Changes to a minibinder against YtxJ

The target is the bacillithiol system redox-active protein YtxJ, from Bacillota.

Target sequence: MVHRIRTPDELEAFFAASATQPALLLKHSTRCPISAAAYDAFQAVARSLPDRARYAVVYVVEDRPLSNAVAERTQVKHESPQVLLVKDGVVRWHASHWDITVDALERALTRF

Starting 76-residue minibinder: GPMTAEDILDIIKKSPPSSPEAQAVKNEIVNFAENGIKAGVDSEILAALIAAKMAKYGRLQSKEEKEKIYELFDDW

Structure prediction before any mutation:
Amino acid sequence: MVHRIRTPDELEAFFAASATQPALLLKHSTRCPISAAAYDAFQAVARSLPDRARYAVVYVVEDRPLSNAVAERTQVKHESPQVLLVKDGVVRWHASHWDITVDALERALTRF
Amino acid sequence: GPMTAEDILDIIKKSPPSSPEAQAVKNEIVNFAENGIKAGVDSEILAALIAAKMAKYGRLQSKEEKEKIYELFDDW
Repeated sequence: MVHRIRTPDELEAFFAASATQPALLLKHSTRCPISAAAYDAFQAVARSLPDRARYAVVYVVEDRPLSNAVAERTQVKHESPQVLLVKDGVVRWHASHWDITVDALERALTRF
Repeated sequence: GPMTAEDILDIIKKSPPSSPEAQAVKNEIVNFAENGIKAGVDSEILAALIAAKMAKYGRLQSKEEKEKIYELFDDW
């Protein structure tokens, strides 16, 4: 299941949880068709590999301060859509735009 | 609100193609978008179809030009 993070406390808990299991965070725009396609791919992976990672989403327009906090916390330049794979509180892989595919997400998860 | 077909068409029109092959694909996308707008295709559906075609265009572009195209989406 993909959990929508709505608060800074939820974001920190999500990063902390990456110590025990890889955590995938999608930065998603509800206004952009590229992001809609990325979200579809993200949800498909979450359904097919539900125990392989923790899956969360941040809405980049509706929750702009939270989206900015992700970039600040991770030191990964903001892009949208953007997915970040976090393990032990550190981003290990990220992809953006049309690079966010089922295949890319699955390949990233095999490495952690 | 959601991106319209016109919003995405404006983005693609701003992008200089990196090669003759990229130019040909850009021309196809612009023609597709303009014809869809003229025919009254639903703007949300048309925007999604144009965005999907941009994936092929982006693969044909240099890394620099691909990045310039997609950064225009980052704050939408």

Nothing here has been measured: the structures and the effects on binding are all computed predictions.

Mutant 1. A48->R binding outlook: predicted negative against the starting design, which stays the parent. In binder helix 3, A48 only grazes target P33. The arginine lies against target P33, A36 and A37 and forms a salt bridge with target D40, while binder Y70 loses its contact with target I34. That loss may offset the gains, but the contacts do not clearly explain the result.

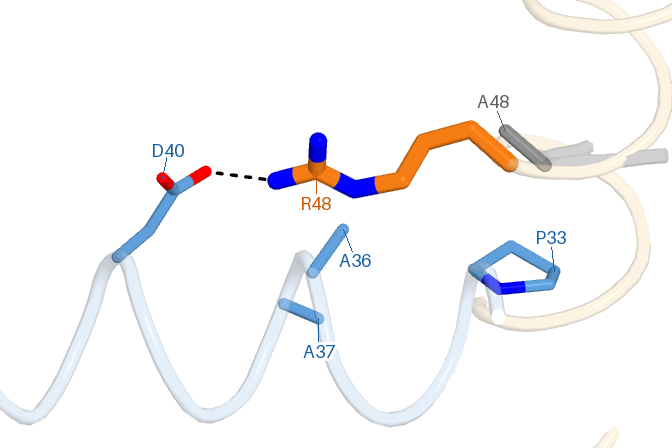
Binder change A48->R, with the old side chain in gray, the new one in orange, and target P33, A36, A37 and D40 in blue. Throughout, dashed lines are the polar contacts of just the one model drawn; a bond that most other predictions lack is treated as absent in the text.

Mutant 2. The thing to know about A55->R/G58->M/D75->Y is that it strengthens the predicted interaction, so this mutant becomes the parent. Binder R55 rests on target W98 as the alanine did, and M58 reaches that ring where glycine had no lasting contact. Binder M54 and F73 now meet it too. In helix 4, position 75 trades a backbone hydrogen bond to target R64 for packing against target H78. The backbone of binder W76 switches its hydrogen bond from target S29 to R31, and binder M3 and Y70 let go of target C32 and I34, respectively. Fuller burial of the target tryptophan plausibly helps, though no change is isolated here.

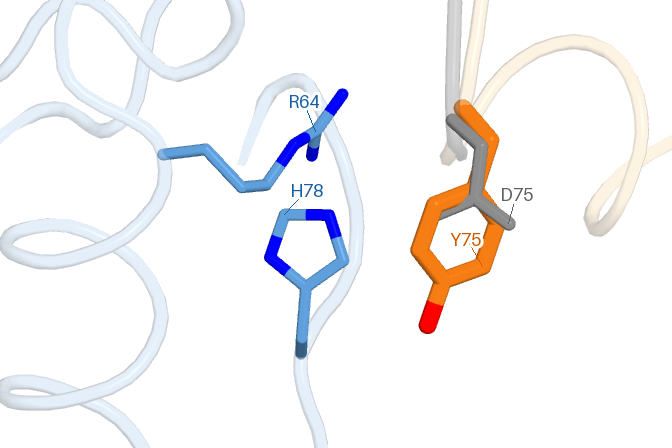
Binder change D75->Y beside target R64 and H78.

Mutant 3. With I8->V applied, binding is expected to be reduced, and the parent is kept. Both side chains at this helix 1 position only brush target P33. Binder R55 gains a hydrogen bond to the backbone of target W98, but binder G1 loses its bond to target R31, and binder D74 and Y75 lose their hold on target H78. The smaller side chain may act indirectly, by altering how the binder sits.

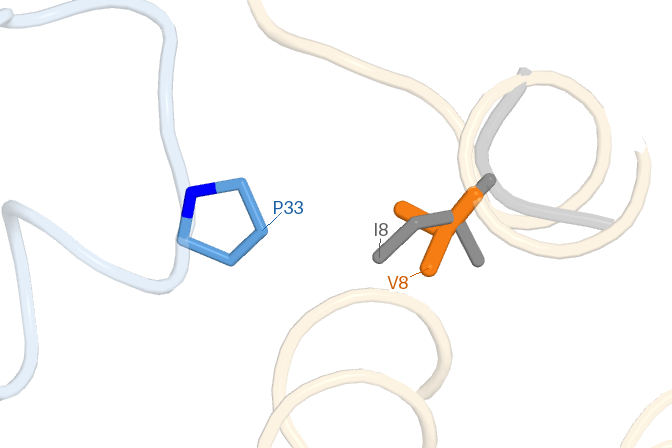
Binder change I8->V beside target P33.

Mutant 4. The predicted effect of M3->L/A48->L/R55->Q/D74->P on binding, judged against the parent, is a large reduction. The mutant cannot be placed reliably on the target. In the parent, D74 hydrogen-bonds to target H97 and the backbone of target S80, and through its own backbone to target H78. Proline lacks a polar side chain and could distort helix 4, which makes it a suspect, though the other changes may contribute.

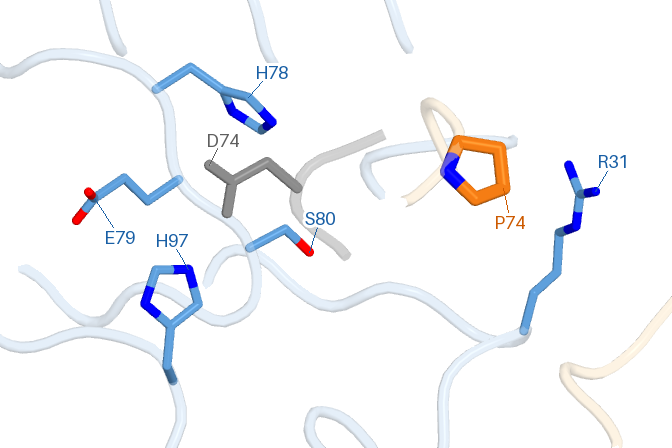
Binder change D74->P, laid onto the parent's pose, with target R31, H78, E79, S80 and H97.

Mutant 5. The M3->Q/A52->L/R55->K mutant is predicted to bind far less tightly than the parent. Binder Q3 keeps the main-chain hydrogen bond with target R31, but leans on that residue instead of target P33. Binder L52, like the alanine, finds no stable partner, and K55 stays on target W98. Binder Y75 leaves target H78, and binder W76 gives up target R31 for a backbone bond to target S29. Lost nonpolar cover on the target proline may be part of the cost.

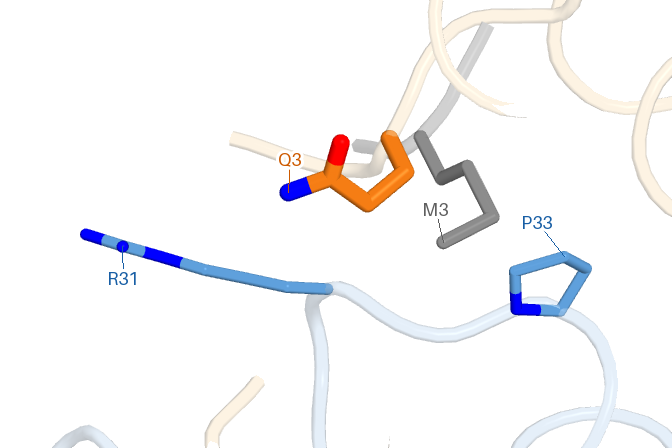
Binder change M3->Q beside target R31 and P33.

Mutant 6. Y75->Q in the binder: modelled as a poorer binder than the parent. The tyrosine lies against target H78, whereas glutamine holds no steady contact, and binder D74 also loses its backbone bond to that histidine. Binder R55 gains a bond to the backbone of target W98, and the backbone bond of binder W76 moves from target R31 to S29. This single change suggests that an aromatic ring against the target histidine is worth keeping.

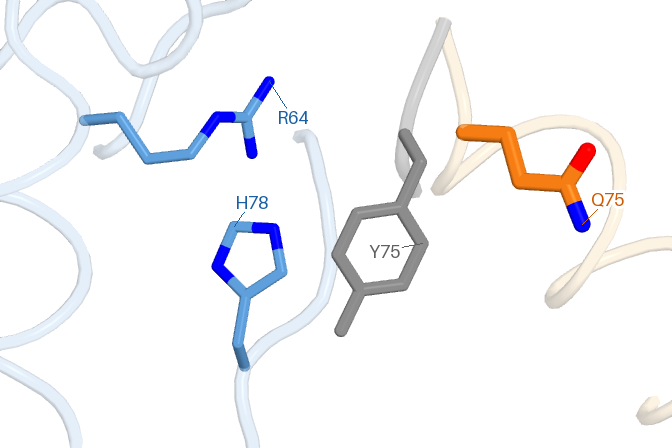
Binder change Y75->Q beside target R64 and H78.

Mutant 7. A47->P/R55->M/Y70->P binding outlook: strongly negative in the prediction. No dependable bound arrangement emerges. In the parent, A47 skims target P33, R55 sits on target W98, and Y70 covers target H97 and W98. Prolines in helices 3 and 4 probably disturb the scaffold that presents these side chains, and the tyrosine ring is lost as well. The methionine cannot be judged separately.

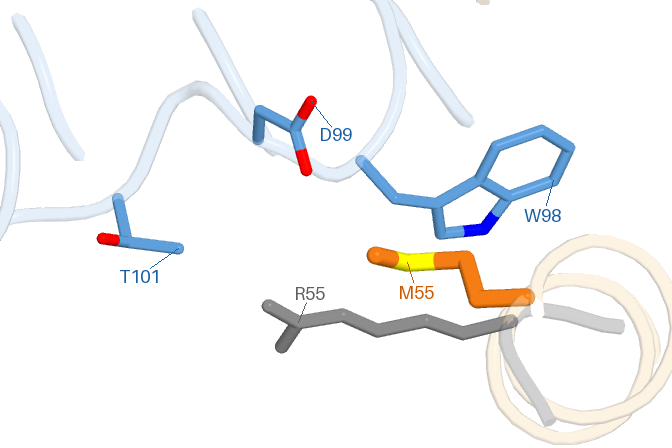
Binder change R55->M, laid onto the parent's pose, with target W98, D99 and T101.

Mutant 8. The thing to know about G1->A/A52->Y/R55->K/F73->Y is that it greatly weakens the modelled interaction. Binder A1 keeps the backbone bond to target R31, K55 stays on target W98, and Y52 just reaches that ring. Binder Y73 holds target I34 but exchanges target W98 for C32. The target tryptophan also loses the packing of binder M54 and the backbone bond from binder A51. A looser enclosure of this ring is a plausible cause, whichever change sets it off.

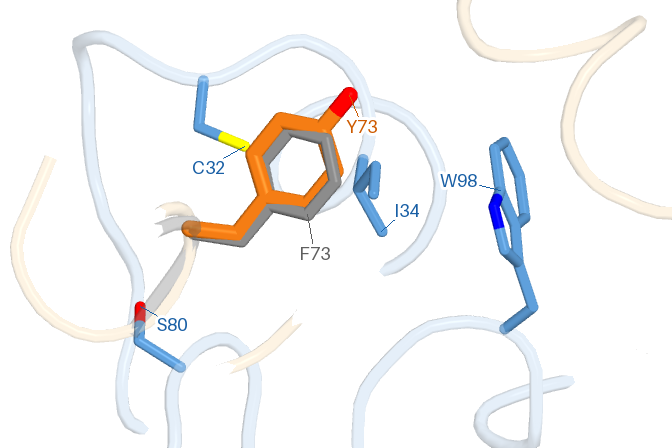
Binder change F73->Y beside target C32, I34, S80 and W98.

Mutant 9. With D74->S applied, predicted binding is reduced. Serine removes a negative charge from beside target E79, but makes only glancing contact with target R64 and H78. The hydrogen bonds to target H78, S80 and H97 all disappear. Binder Y75 also leaves target H78, and binder G1 and W76 lose their bonds to target R31. Serine seems too short to sustain this polar network.

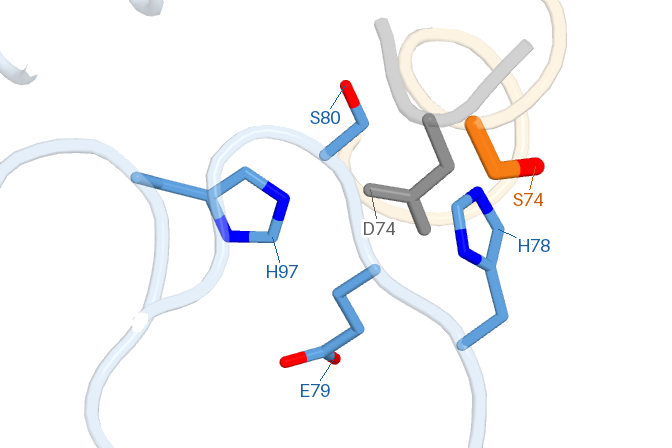
Binder change D74->S beside target H78, E79, S80 and H97.

Mutant 10. The computed effect of G1->T/A48->G/D74->E on binding, relative to the parent, is a reduction. Binder T1 loses the backbone bond to target R31, and G48 remains at the fringe of target P33. Binder E74 lies against target E79 and S80 and still bonds to the serine's backbone, but no longer to target H78 or H97. Binder Y75 slips off target H78, while binder R55 gains a bond to the backbone of target W98. Glutamate may be too long here, although glycine could also destabilize helix 3.

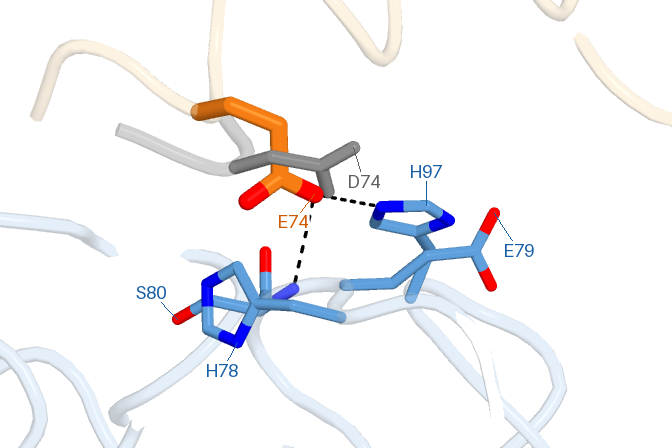
Binder change D74->E beside target H78, E79, S80 and H97.

Mutant 11. The P2->A/A47->L/R55->L/W76->L mutant is expected to bind much less tightly than the parent. Its position on the target is too uncertain to read contacts from. In the parent, W76 both rests on and hydrogen-bonds to target R31, while P2 and A47 lightly touch target R31 and P33, respectively. Losing the broad ring against the target arginine, or crowding the target proline, could each contribute.

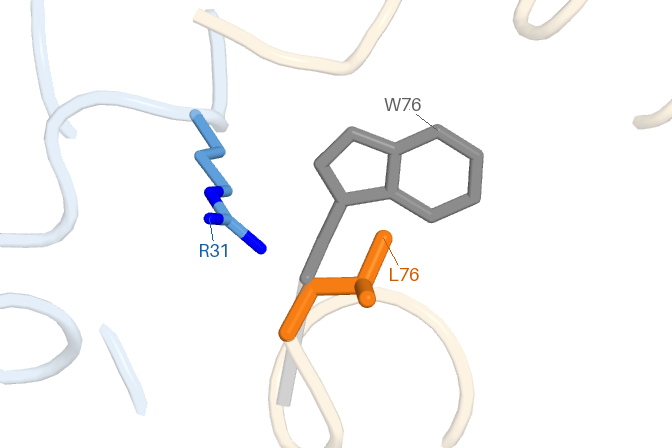
Binder change W76->L beside target R31.

Mutant 12. I8->V/A48->G/A51->Y/Y75->R in the binder: predicted to be a far poorer binder than the parent, with no trustworthy docking. The parent's A51 fits against target P33 and I34 while its backbone bonds to target W98, so there may be no room for tyrosine. The mutant also carries the valine that is unfavorable alone in mutant 3, and removes the ring that meets target H78.

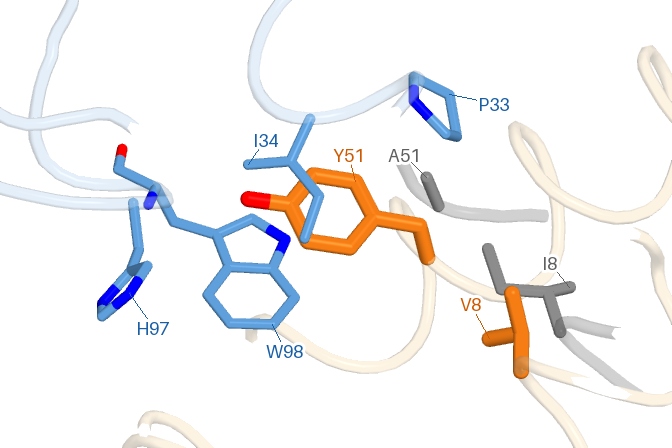
Binder changes A51->Y and I8->V with target P33, I34, H97 and W98.

Mutant 13. D74->N binding outlook: predicted positive, and this mutant becomes the parent. Asparagine keeps the hydrogen bonds with target H78, S80 and H97 and still lies against target E79, now without a like charge beside it. Relief of that repulsion is the probable benefit. Serine also removes the charge but loses the bonds, so neutrality appears to pay when the size and hydrogen bonding of aspartate are preserved.

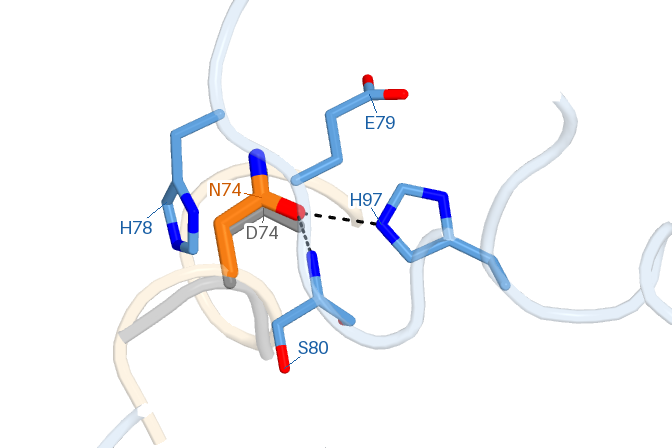
Binder change D74->N beside target H78, E79, S80 and H97.

Mutant 14. The thing to know about P2->E/R55->Y/Y70->H is that it sharply weakens the predicted interaction relative to the new parent. No convincing complex forms, so there is no evidence that binder E2 pairs with nearby target R31. Binder R55 and Y70 both flank target W98 in the parent, with Y70 also on target H97. A rigid ring at 55 and a smaller, more polar one at 70 may spoil that fit.

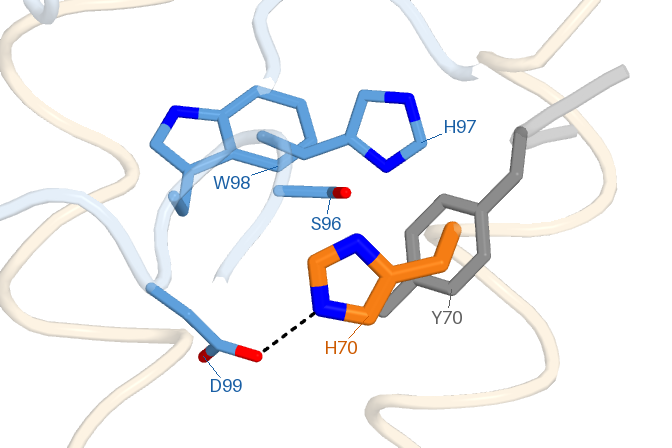
Binder change Y70->H beside target S96, H97, W98 and D99.

Mutant 15. With A51->K/Y70->F/E71->K/F73->L applied, binding is expected to fall steeply, and the binder has no reliable placement. The parent's E71 forms a salt bridge with target K77, which lysine would turn into a repulsion. Binder K51 would put a long, charged chain where alanine meets target P33, and L73 removes the ring that spans target C32, I34 and W98. Any of these could be costly.

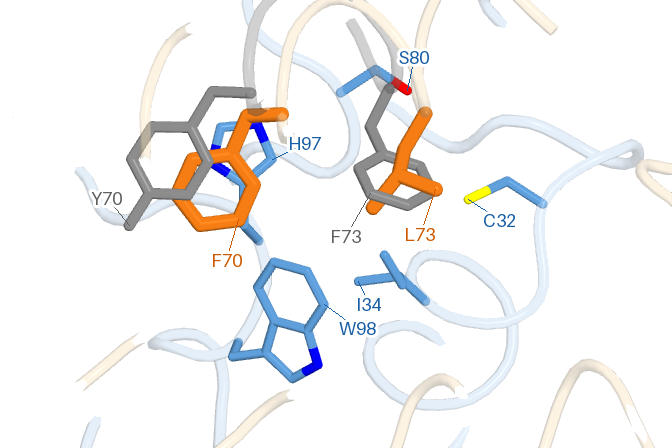
Binder changes F73->L and Y70->F, laid onto the parent's pose, with target C32, I34, S80, H97 and W98.

Mutant 16. The modelled effect of F73->W on binding, judged against the parent, is a large reduction. Tryptophan meets target C32, I34 and W98 just as phenylalanine does, and the only contact lost is that of binder Y75 with target H78. The bigger ring may displace the end of helix 4, but the contacts hardly account for so large a drop.

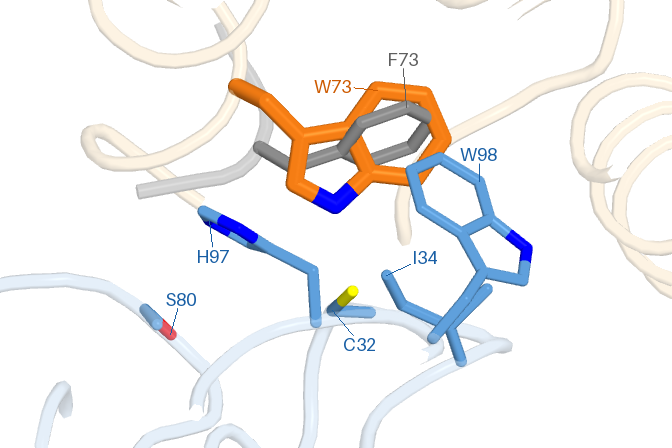
Binder change F73->W beside target C32, I34, S80, H97 and W98.

Mutant 17. The G1->Q/I8->M/K38->A/A48->R mutant is predicted to bind more tightly than the parent, and replaces it. Binder M8 settles onto target P33, which isoleucine only grazed. Binder R48 again runs along target P33, A36 and A37 and pairs with target D40. Binder position 1 stays marginal at target R31, and position 38 has no lasting target contact either way. Since A48->R alone is unfavorable in the starting design, its value may depend on the surrounding changes, or the gain may come from the other three.

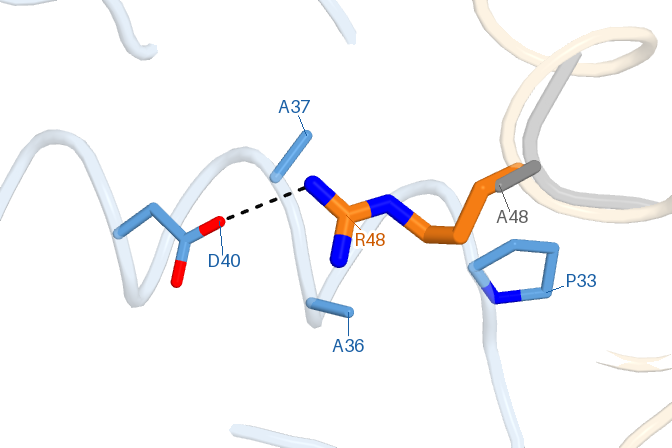
Binder change A48->R beside target P33, A36, A37 and D40.

Mutant 18. M8->W/R48->I/R55->K/F73->Y in the binder: computed to be a much poorer binder than the parent. Binder W8 moves from target P33 to I34. Binder I48 loses the salt bridge with target D40 and the packing on target A36 and A37, and scarcely reaches target P33. Binder K55 stays on target W98, but Y73 loses target C32, and binder A47 and A51 release target P33 and I34, respectively. Thinner cover over this target helix is a likely contributor.

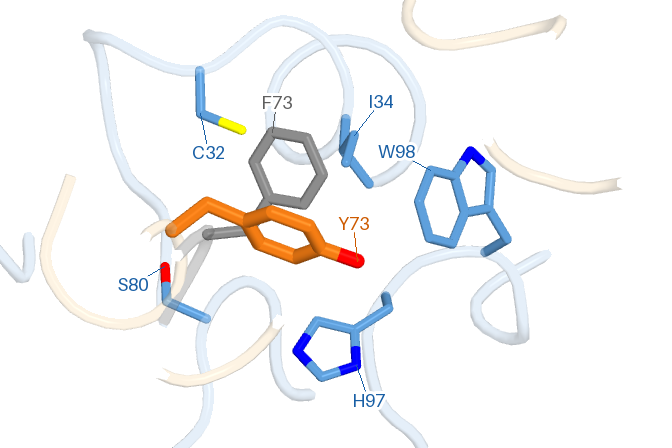
Binder change F73->Y beside target C32, I34, S80, H97 and W98.

The best design overall is mutant 17, predicted to bind far better than the start and with a confidently modelled interface. It carries G1->Q/I8->M/K38->A/A48->R/A55->R/G58->M/D74->N/D75->Y.

Final sequence: QPMTAEDMLDIIKKSPPSSPEAQAVKNEIVNFAENGIAAGVDSEILARLIAAKMRKYMRLQSKEEKEKIYELFNYW

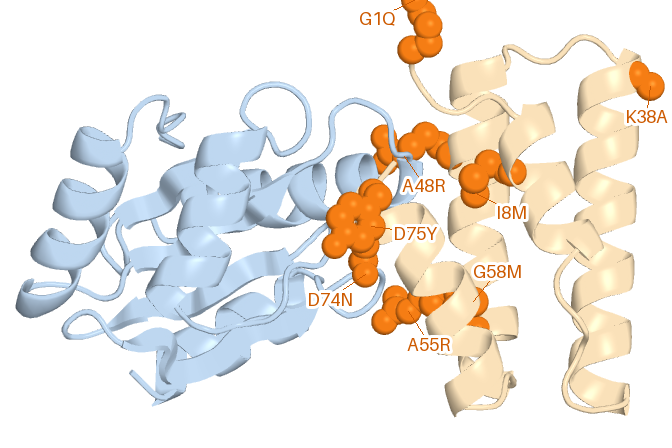
The final complex, with the target in pale blue, the binder in pale orange, and side chains that differ from the start as orange spheres.

The predictions favor a binder that covers two largely nonpolar features of the target, the C32, P33 and I34 patch and the W98 ring. Binder M3, M8, A47, R48 and a small A51 cover the patch, with R48 also reaching target D40, although that arginine is favored only in combination with other changes. Binder M54, R55, M58 and Y70 surround the ring with long or aromatic side chains. Binder F73 bridges both features, and phenylalanine is strongly preferred there to tryptophan.

At the polar edge, the predictions favor asparagine at binder position 74, which is neutral beside target E79 and still bonds to target H78, S80 and H97. They also favor tyrosine at 75 against target H78. The best design retains W76 and the M3 backbone against target R31.

Single changes argue against valine at binder position 8, tryptophan at 73, serine at 74 and glutamine at 75. Prolines in helices 3 and 4, bulky residues at 51, tyrosine at 73, glutamate at 74 and replacements of R55 also look best avoided, though each is seen only alongside other changes.